The target is large ribosomal subunit protein uL6m from Dictyostelium discoideum.

Target sequence: MKYSQNKSLNTFEIEYKIANKSVKIKSSGKMGVITKELKLKEPAIQSNNIYYLKNHGDSRIIIGTMKQQIQGVLAGFCIELKLVGLGFVVHKVGNTLVLDVGYSHYRSCLIPKEVVVKLEGSQIILYSINKEKVTTFASLLKTFKKINMYKGTGILGINEKIKLKKGKVR

Starting binder sequence: SEELFEYFRRNREEIEKIPKVLVNEEILRLFLHFFLRLIAAAGGKDPRLRNTLEVTPDMTPEEVRRSIERQGEKQIREVAEEIRRQ

Modelled complex:
């Protein structure tokens, strides 16, 4: 059995670069490798435990970045959208999504390199190891047909709740 | 890629369990704590200070904590010895 290749280590490195006053965070896992460099707000380390003494802002960004990278390289981020509305259709043509959501013309967009898109019926499933890329693309798609609060139609998150408005009383 | 997504879909339940040990604020703060100690021990004389955490999917939280502590103490000792030789 060849699982010795996939027992390979997941590695998480953090490196301080004095010259740039930056922290480089590199995470490696089954799903891929993410590297990000963060510029620190506070100046170079001059004494013991400088992050401890100046605390919070820079360390909070570092921890948040590590959490996102770890989730991404070990599992990834998946967002599921659905098209709600009569006759709403989505097609994938190469690297382009083409949507017919009730306008007189189709709406289209390029799929970002780091995002995988799968279409299953009226669902659009987005996946990436990069949280920012997948969430940004999901938001873009939702702008193609904003929720109609009276009909309940639009591009919605799979678990998104809508409180429908009633039409005006006559 | 699409191959990674198909792997994710086929194994989603087990794959989503793996980050739970590491996406833990307490563990990550411990890792950062040792990294900050490493920077402090170097006294600003780092050509490039690096702290590395290596994890396999079957490690428990306690095993991860011990790995962080062991590796951190080792690196701090090595930096201190290197500075002393200068």
């Amino acid at each position: 059995m060849k699982y010795s290749q996939n027992k390979s280590l997941n590695t998480f490195e953090i490196e301080y670069k004095i010259a740039n006053k930056s922290v480089k965070i590199k995470s490696s896992g089954k799903m891929g490798v993410i590297t990000k460099e963060l510029k620190l707000k506070e100046p170079a380390i001059q004494s013991n435990n400088i992050y401890y003494l100046k605390n919070h802002g820079d360390s909070r960004i570092i921890i948040g970045t590590m959490k996102q990278q770890i989730q991404g390289v070990l599992a990834g981020f998946c967002i599921e959208l659905k098209l709600v509305g009569l006759g709403f259709v989505v097609h994938k043509v190469g690297n382009t999504l083409v949507l017919d959501v009730g306008y007189s013309h189709y709406r289209s967009c390029l799929i970002p390199k780091e995002v995988v898109v799968k279409l299953e019926g009226s669902q659009i499933i987005l996946y990436s190891i990069n949280k920012e890329k997948v969430t940004t693309f999901a938001s873009l798609l939702k702008t193609f047909k904003k929720i109609n609060m009276y009909k309940g139609t639009g591009i919605l998150g799979i678990n998104e709740k809508i409180k429908l408005k009633k039409g005006k009383v006559r | 890629s699409e191959e990674l997504f198909e792997y994710f879909r086929r194994n989603r339940e087990e794959i989503e369990k793996i980050p739970k040990v590491l996406v833990n604020e307490e563990i990550l703060r411990l890792f950062l704590h040792f990294f900050l100690r490493l920077i402090a021990a170097a006294g600003g004389k780092d050509p490039r200070l690096r702290n590395t955490l290596e994890v396999t999917p079957d490690m428990t939280p306690e095993e991860v904590r011990r790995s962080i502590e062991r590796q951190g103490e080792k690196q701090i000792r090595e930096v201190a010895e290197e500075i002393r030789r200068q």

All structures and binding effects described here are computed, and none is measured.

## Design 1

What do Glu2Asp and Asn51Asp do to the starting binder? They are strongly disfavored by the calculation. Originally, Glu2 forms salt bridges with target Lys92 and Lys118, and Asn51 pairs its backbone with target Ile14. The variant has no reliable placement. Asp2 may be too short, or Asp51 may put charge in nonpolar surroundings, but the effects cannot be separated.

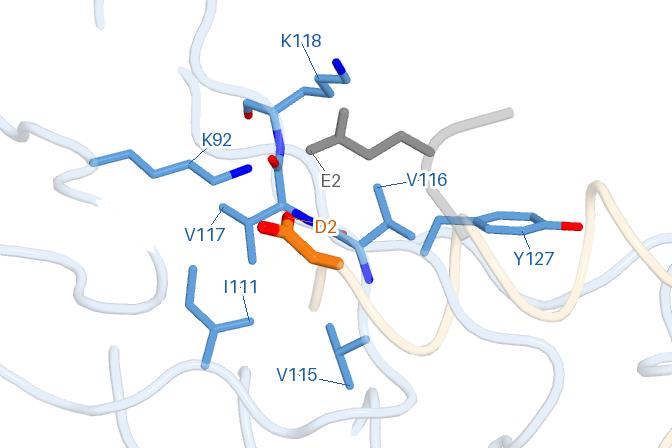
Glu2Asp overlaid on the earlier pose near target Lys92 and Lys118, with the old side chain gray, the new one orange and target residues blue. Only one of the repeated predictions is pictured each time, with dashes for its possible hydrogen bonds; the discussion ignores those that don't recur across predictions.

## Design 2

How does Val55Ser fare? Computed binding falls sharply. Binder Val55 hydrogen-bonds through its backbone to target Asn10 and rests against target Phe12. With serine, the complex cannot be modelled confidently. A small polar side chain probably gives too little cover to the aromatic ring.

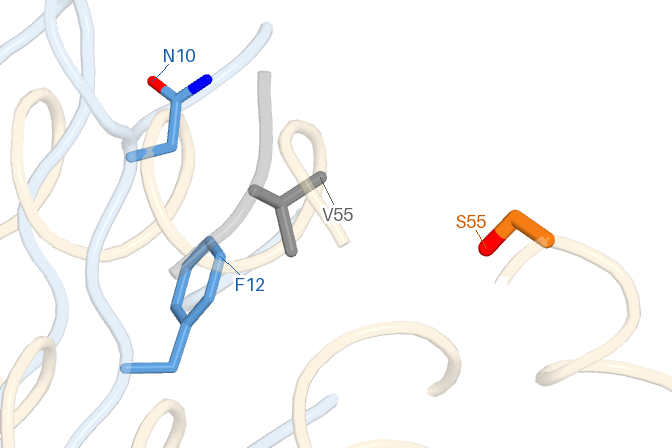
Val55Ser overlaid on the earlier pose beside target Asn10 and Phe12.

## Design 3

What follows from Arg12Pro in the binder's first helix? This design is predicted to bind far more weakly. The arginine forms a salt bridge with target Glu80, while the proline version finds no dependable pose. Proline removes the charge and lacks a backbone hydrogen-bond donor, so it may distort the helix here.

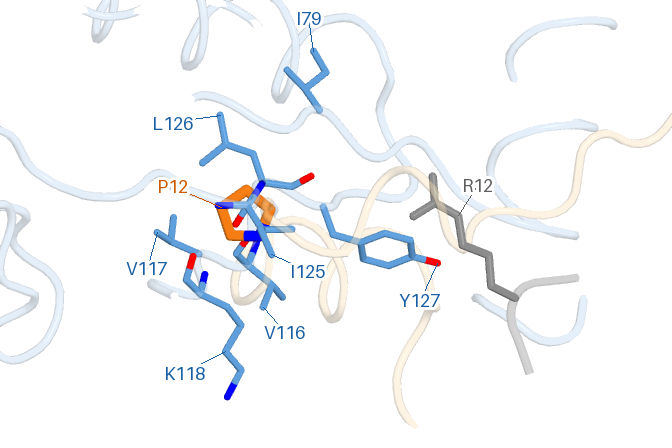
Arg12Pro overlaid on the earlier pose, with target Val116, Lys118, Ile125 and Tyr127.

## Design 4

What is the effect of Asp46Ser, in the loop before the binder's strand? Computed binding goes up, making this the best design so far. Both aspartate and serine only graze target Ile18, but neighboring binder Pro47 now makes a backbone hydrogen bond to it. Binder Leu32 also reaches target Ile62, and binder Ile39 reaches target Ala44. Removing a charge may let the loop settle beside this nonpolar patch.

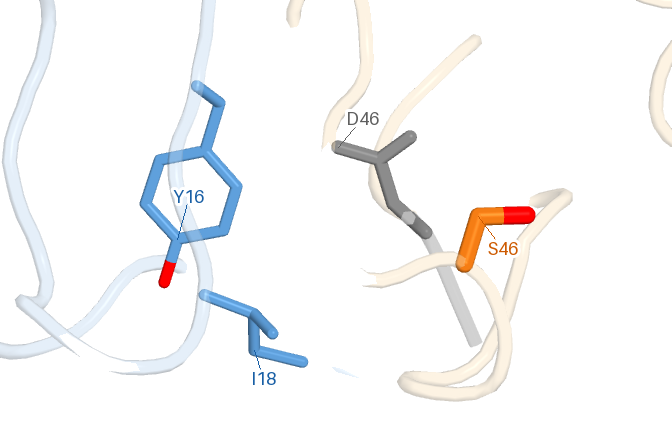
Asp46Ser near target Tyr16 and Ile18.

## Design 5

With Ser46 kept, what do Pro47Ala and Asn51Ile bring to the binder's strand? The pair is predicted to bind more tightly, and both swaps are carried forward. Positions 47 and 51 retain their backbone bonds to target Ile18 and Ile14, respectively.

The differences lie elsewhere. Binder Phe35 gains contact with target Ile62, and binder Leu38 with target Tyr16 and Ile18. Binder Glu25, Leu28 and Leu32 lose touch with target Lys67, Met66 and Ser59, respectively. Alanine is less constrained than proline and isoleucine suits strands, which may help the second helix pack, but neither swap can be credited alone.

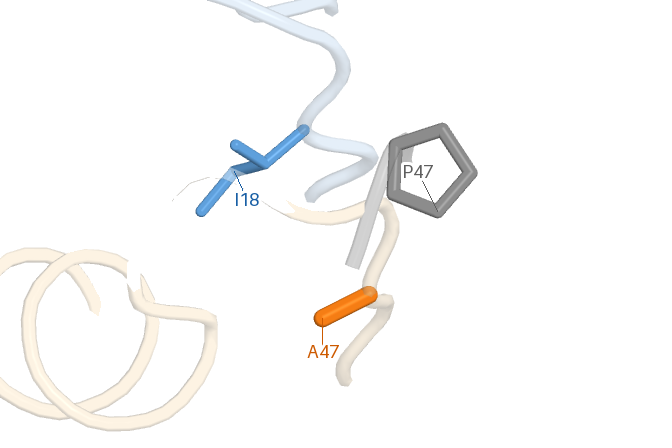
Pro47Ala beside target Ile18, with the old binder overlaid on the new pose.

## Design 6

How does Val55Leu compare with the best design so far? Computed binding stays level, so valine remains. Leucine keeps the backbone pairing with target Asn10, drops another hydrogen bond to it, and touches target Phe12 and Leu74. Given the earlier serine result, nonpolar character seems to matter more here than exact size.

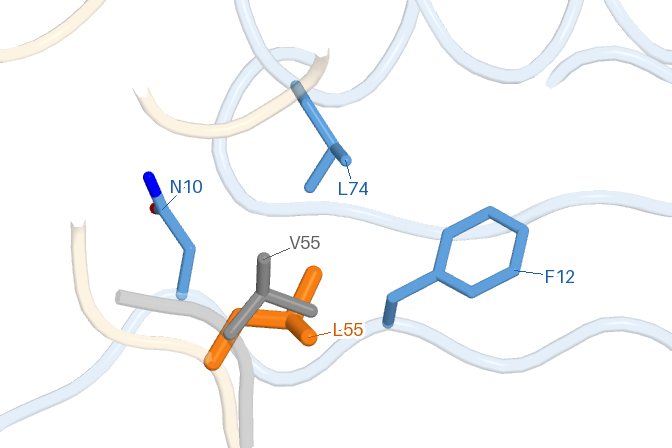
Val55Leu with target Asn10, Phe12 and Leu74.

## Design 7

What happens with Ile15Phe and Leu49Met? The design is predicted to bind worse and is set aside. In the first helix, binder Ile15 touches target Met31 and Ala75, whereas phenylalanine keeps only Ala75. In the strand, position 49 switches its backbone partner from target Tyr16 to Ile14. Despite some new contacts elsewhere, binder Pro19 loses target Gln71, Leu74 and Ala75, suggesting that the bulky ring displaces the helix.

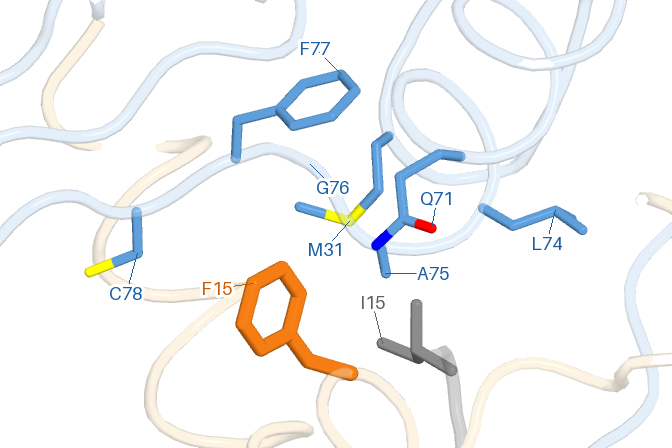
Ile15Phe among target Met31, Gln71, Leu74 and Ala75.

## Design 8

What about Leu49Met alone? Predicted binding is essentially unchanged, and leucine stays. Both of these similarly sized nonpolar residues lie against target Tyr16 and bond to its backbone. This points to Ile15Phe, alone or in combination, as the source of the previous decline.

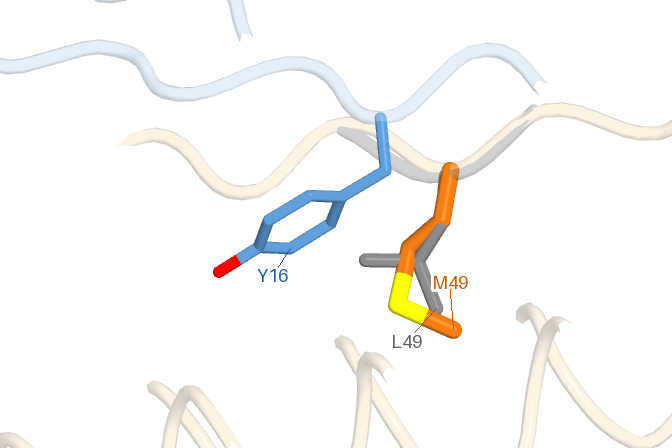
Leu49Met beside target Tyr16.

## Design 9

How do Phe8Tyr and Leu49Met perform together? The calculation has no clear preference, so neither is adopted. In the first helix, tyrosine preserves phenylalanine's contacts with target Cys78 and Tyr127 and adds target Ala75. Binder Met49 again holds target Tyr16, and binder Glu16 gains a hydrogen bond to target Gln71. The contacts do not explain the lack of benefit.

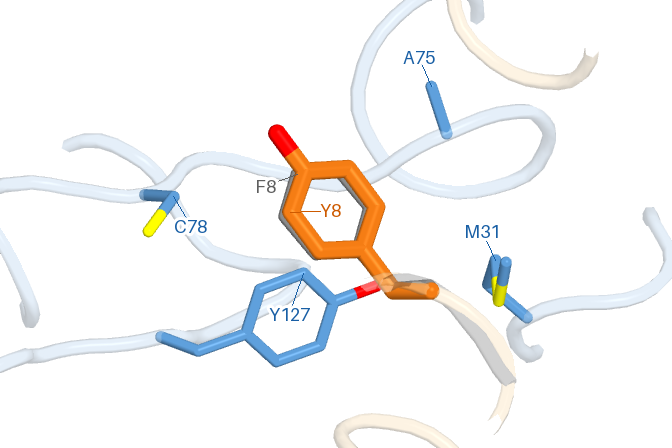
Phe8Tyr with target Met31, Ala75, Cys78 and Tyr127.

## Design 10

What comes of Leu22Tyr in the first helix and Phe35Ile in the second? The design is predicted to bind about as well, and the earlier residues stay. Tyrosine keeps leucine's contacts with target Phe12 and Ile70 and extends to target Leu74. Isoleucine, like phenylalanine, meets target Tyr16 and Val23, but trades target Ile62 for Met66. These nonpolar surfaces seem to accept different shapes, though the swaps could offset each other.

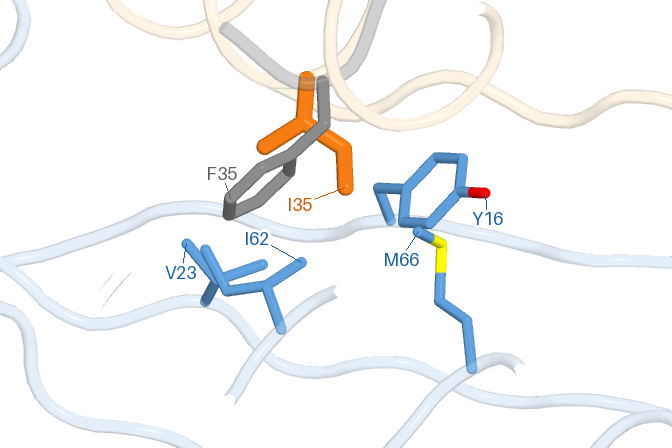
Phe35Ile among target Tyr16, Val23, Ile62 and Met66.

## Design 11

What does Phe8Tyr do by itself? Computed binding hardly moves, and phenylalanine is retained. The ring still meets target Cys78 and Tyr127, with Ala75 added. There is apparently room for a hydroxyl but little to gain from it.

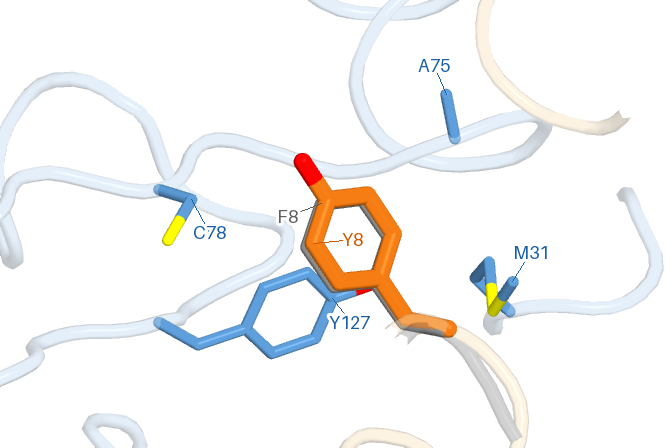
Phe8Tyr near target Ala75, Cys78 and Tyr127.

## Design 12

And if Phe8Tyr is combined with Val55Leu? Predicted binding again holds steady, leaving the best design so far in place. Binder Tyr8 adds target Ala75, and binder Leu55 adds target Phe12 and Leu74 while giving up a hydrogen bond to target Asn10. Each swap is neutral alone, and together they show no sign of cooperating.

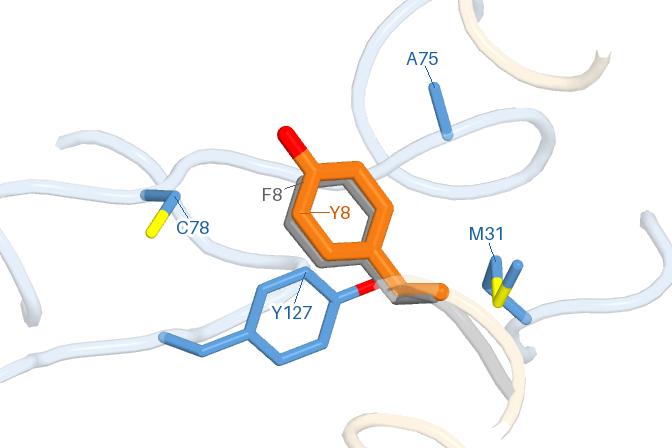
Phe8Tyr beside target Met31, Ala75, Cys78 and Tyr127.

## Design 13

What results from Glu2Ala and Arg48Met? Computed binding is about the same, and neither swap is kept. Alanine gives up the salt bridges to target Lys92 and Lys118 and only brushes target Val116. In the strand, methionine lies against target Glu13 and Glu15, losing arginine's salt bridge to Glu15 but also its like-charge approach to target Lys17.

These effects may cancel, or the salt bridges may contribute little. That casts suspicion on Asn51Asp in the first design without isolating it.

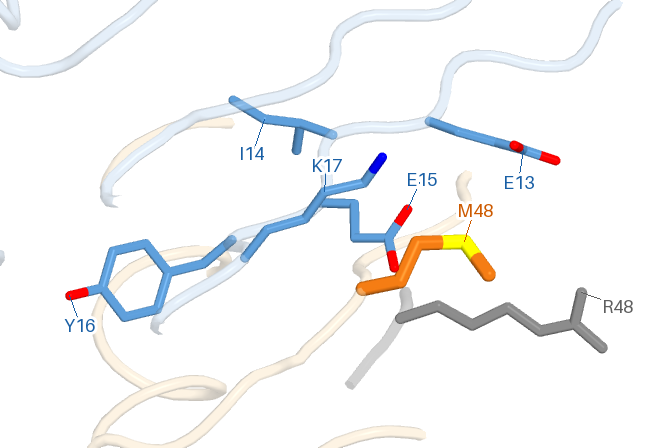
Arg48Met near target Glu13, Glu15 and Lys17.

## Design 14

How does Val23Ile in the binder's first helix turn out? It is neither favored nor disfavored by the calculation, so valine stays. The longer side chain keeps target Lys67 and Ile70 and reaches Gln71. Binder Pro19 gains target Ile70 while binder Ile39 loses target Ala44, apparently an even trade.

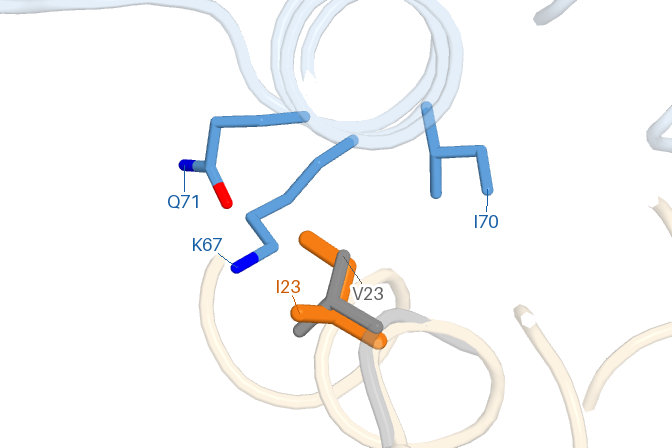
Val23Ile against target Lys67, Ile70 and Gln71.

## Design 15

What does Pro19Val change in that helix? Predicted binding is much as before, and the swap is not adopted. Valine retains proline's contacts with target Gln71 and Leu74 but loses Ala75. The salt bridge from binder Arg12 to target Glu80 also disappears, suggesting that Arg12Pro suffered more from backbone distortion than from lost charge.

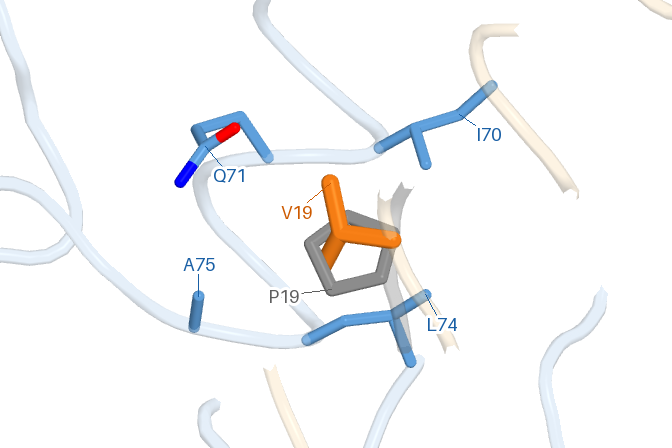
Pro19Val with target Ile70, Gln71, Leu74 and Ala75.

## What the predictions favor

The best design overall is design 5, carrying Asp46Ser, Pro47Ala and Asn51Ile. It is predicted to bind better than the starting binder, with a confidently modelled interface.

Final binder sequence: SEELFEYFRRNREEIEKIPKVLVNEEILRLFLHFFLRLIAAAGGKSARLRITLEVTPDMTPEEVRRSIERQGEKQIREVAEEIRRQ

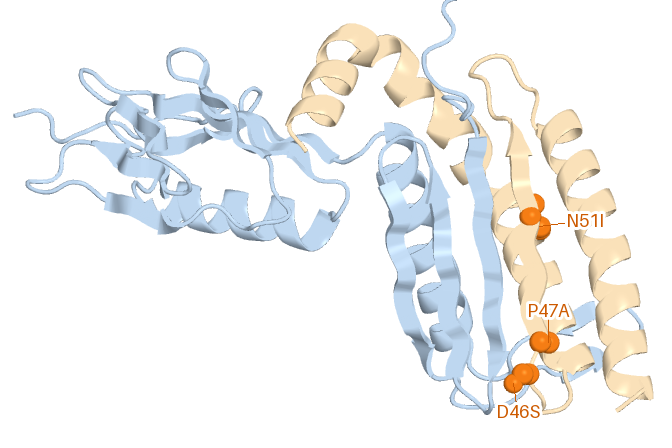
The final complex, with the target pale blue, the binder pale orange and side chains that differ from the start as orange spheres.

The predictions favor a binder whose residues 47 to 55 pair backbone to backbone with target Asn10 through Ile18. Serine is preferred to aspartate at binder position 46, and Ala47 with Ile51 is favored as a pair. Positions 49 and 55 suit nonpolar residues: leucine or methionine at 49, valine or leucine at 55.

The binder's helices supply broad nonpolar cover. Phe5 and an aromatic residue at 8 meet target Tyr127, Ile15 fits against target Met31 and Ala75, and positions 19, 22 and 23 line the target helix around Ile70 and Leu74. Binder Phe31, Leu32, Phe35, Leu38 and Ile39 cover target Ile14, Tyr16, Ile18 and Ile62. Binder Glu6, Arg9 and Arg50 face opposite charges, though some salt bridges appear dispensable.

The calculations argue against proline at binder position 12, serine at 55, aspartates at 2 and 51 together, and probably phenylalanine at 15. Adding contacts through slightly larger side chains brings no clear predicted gain.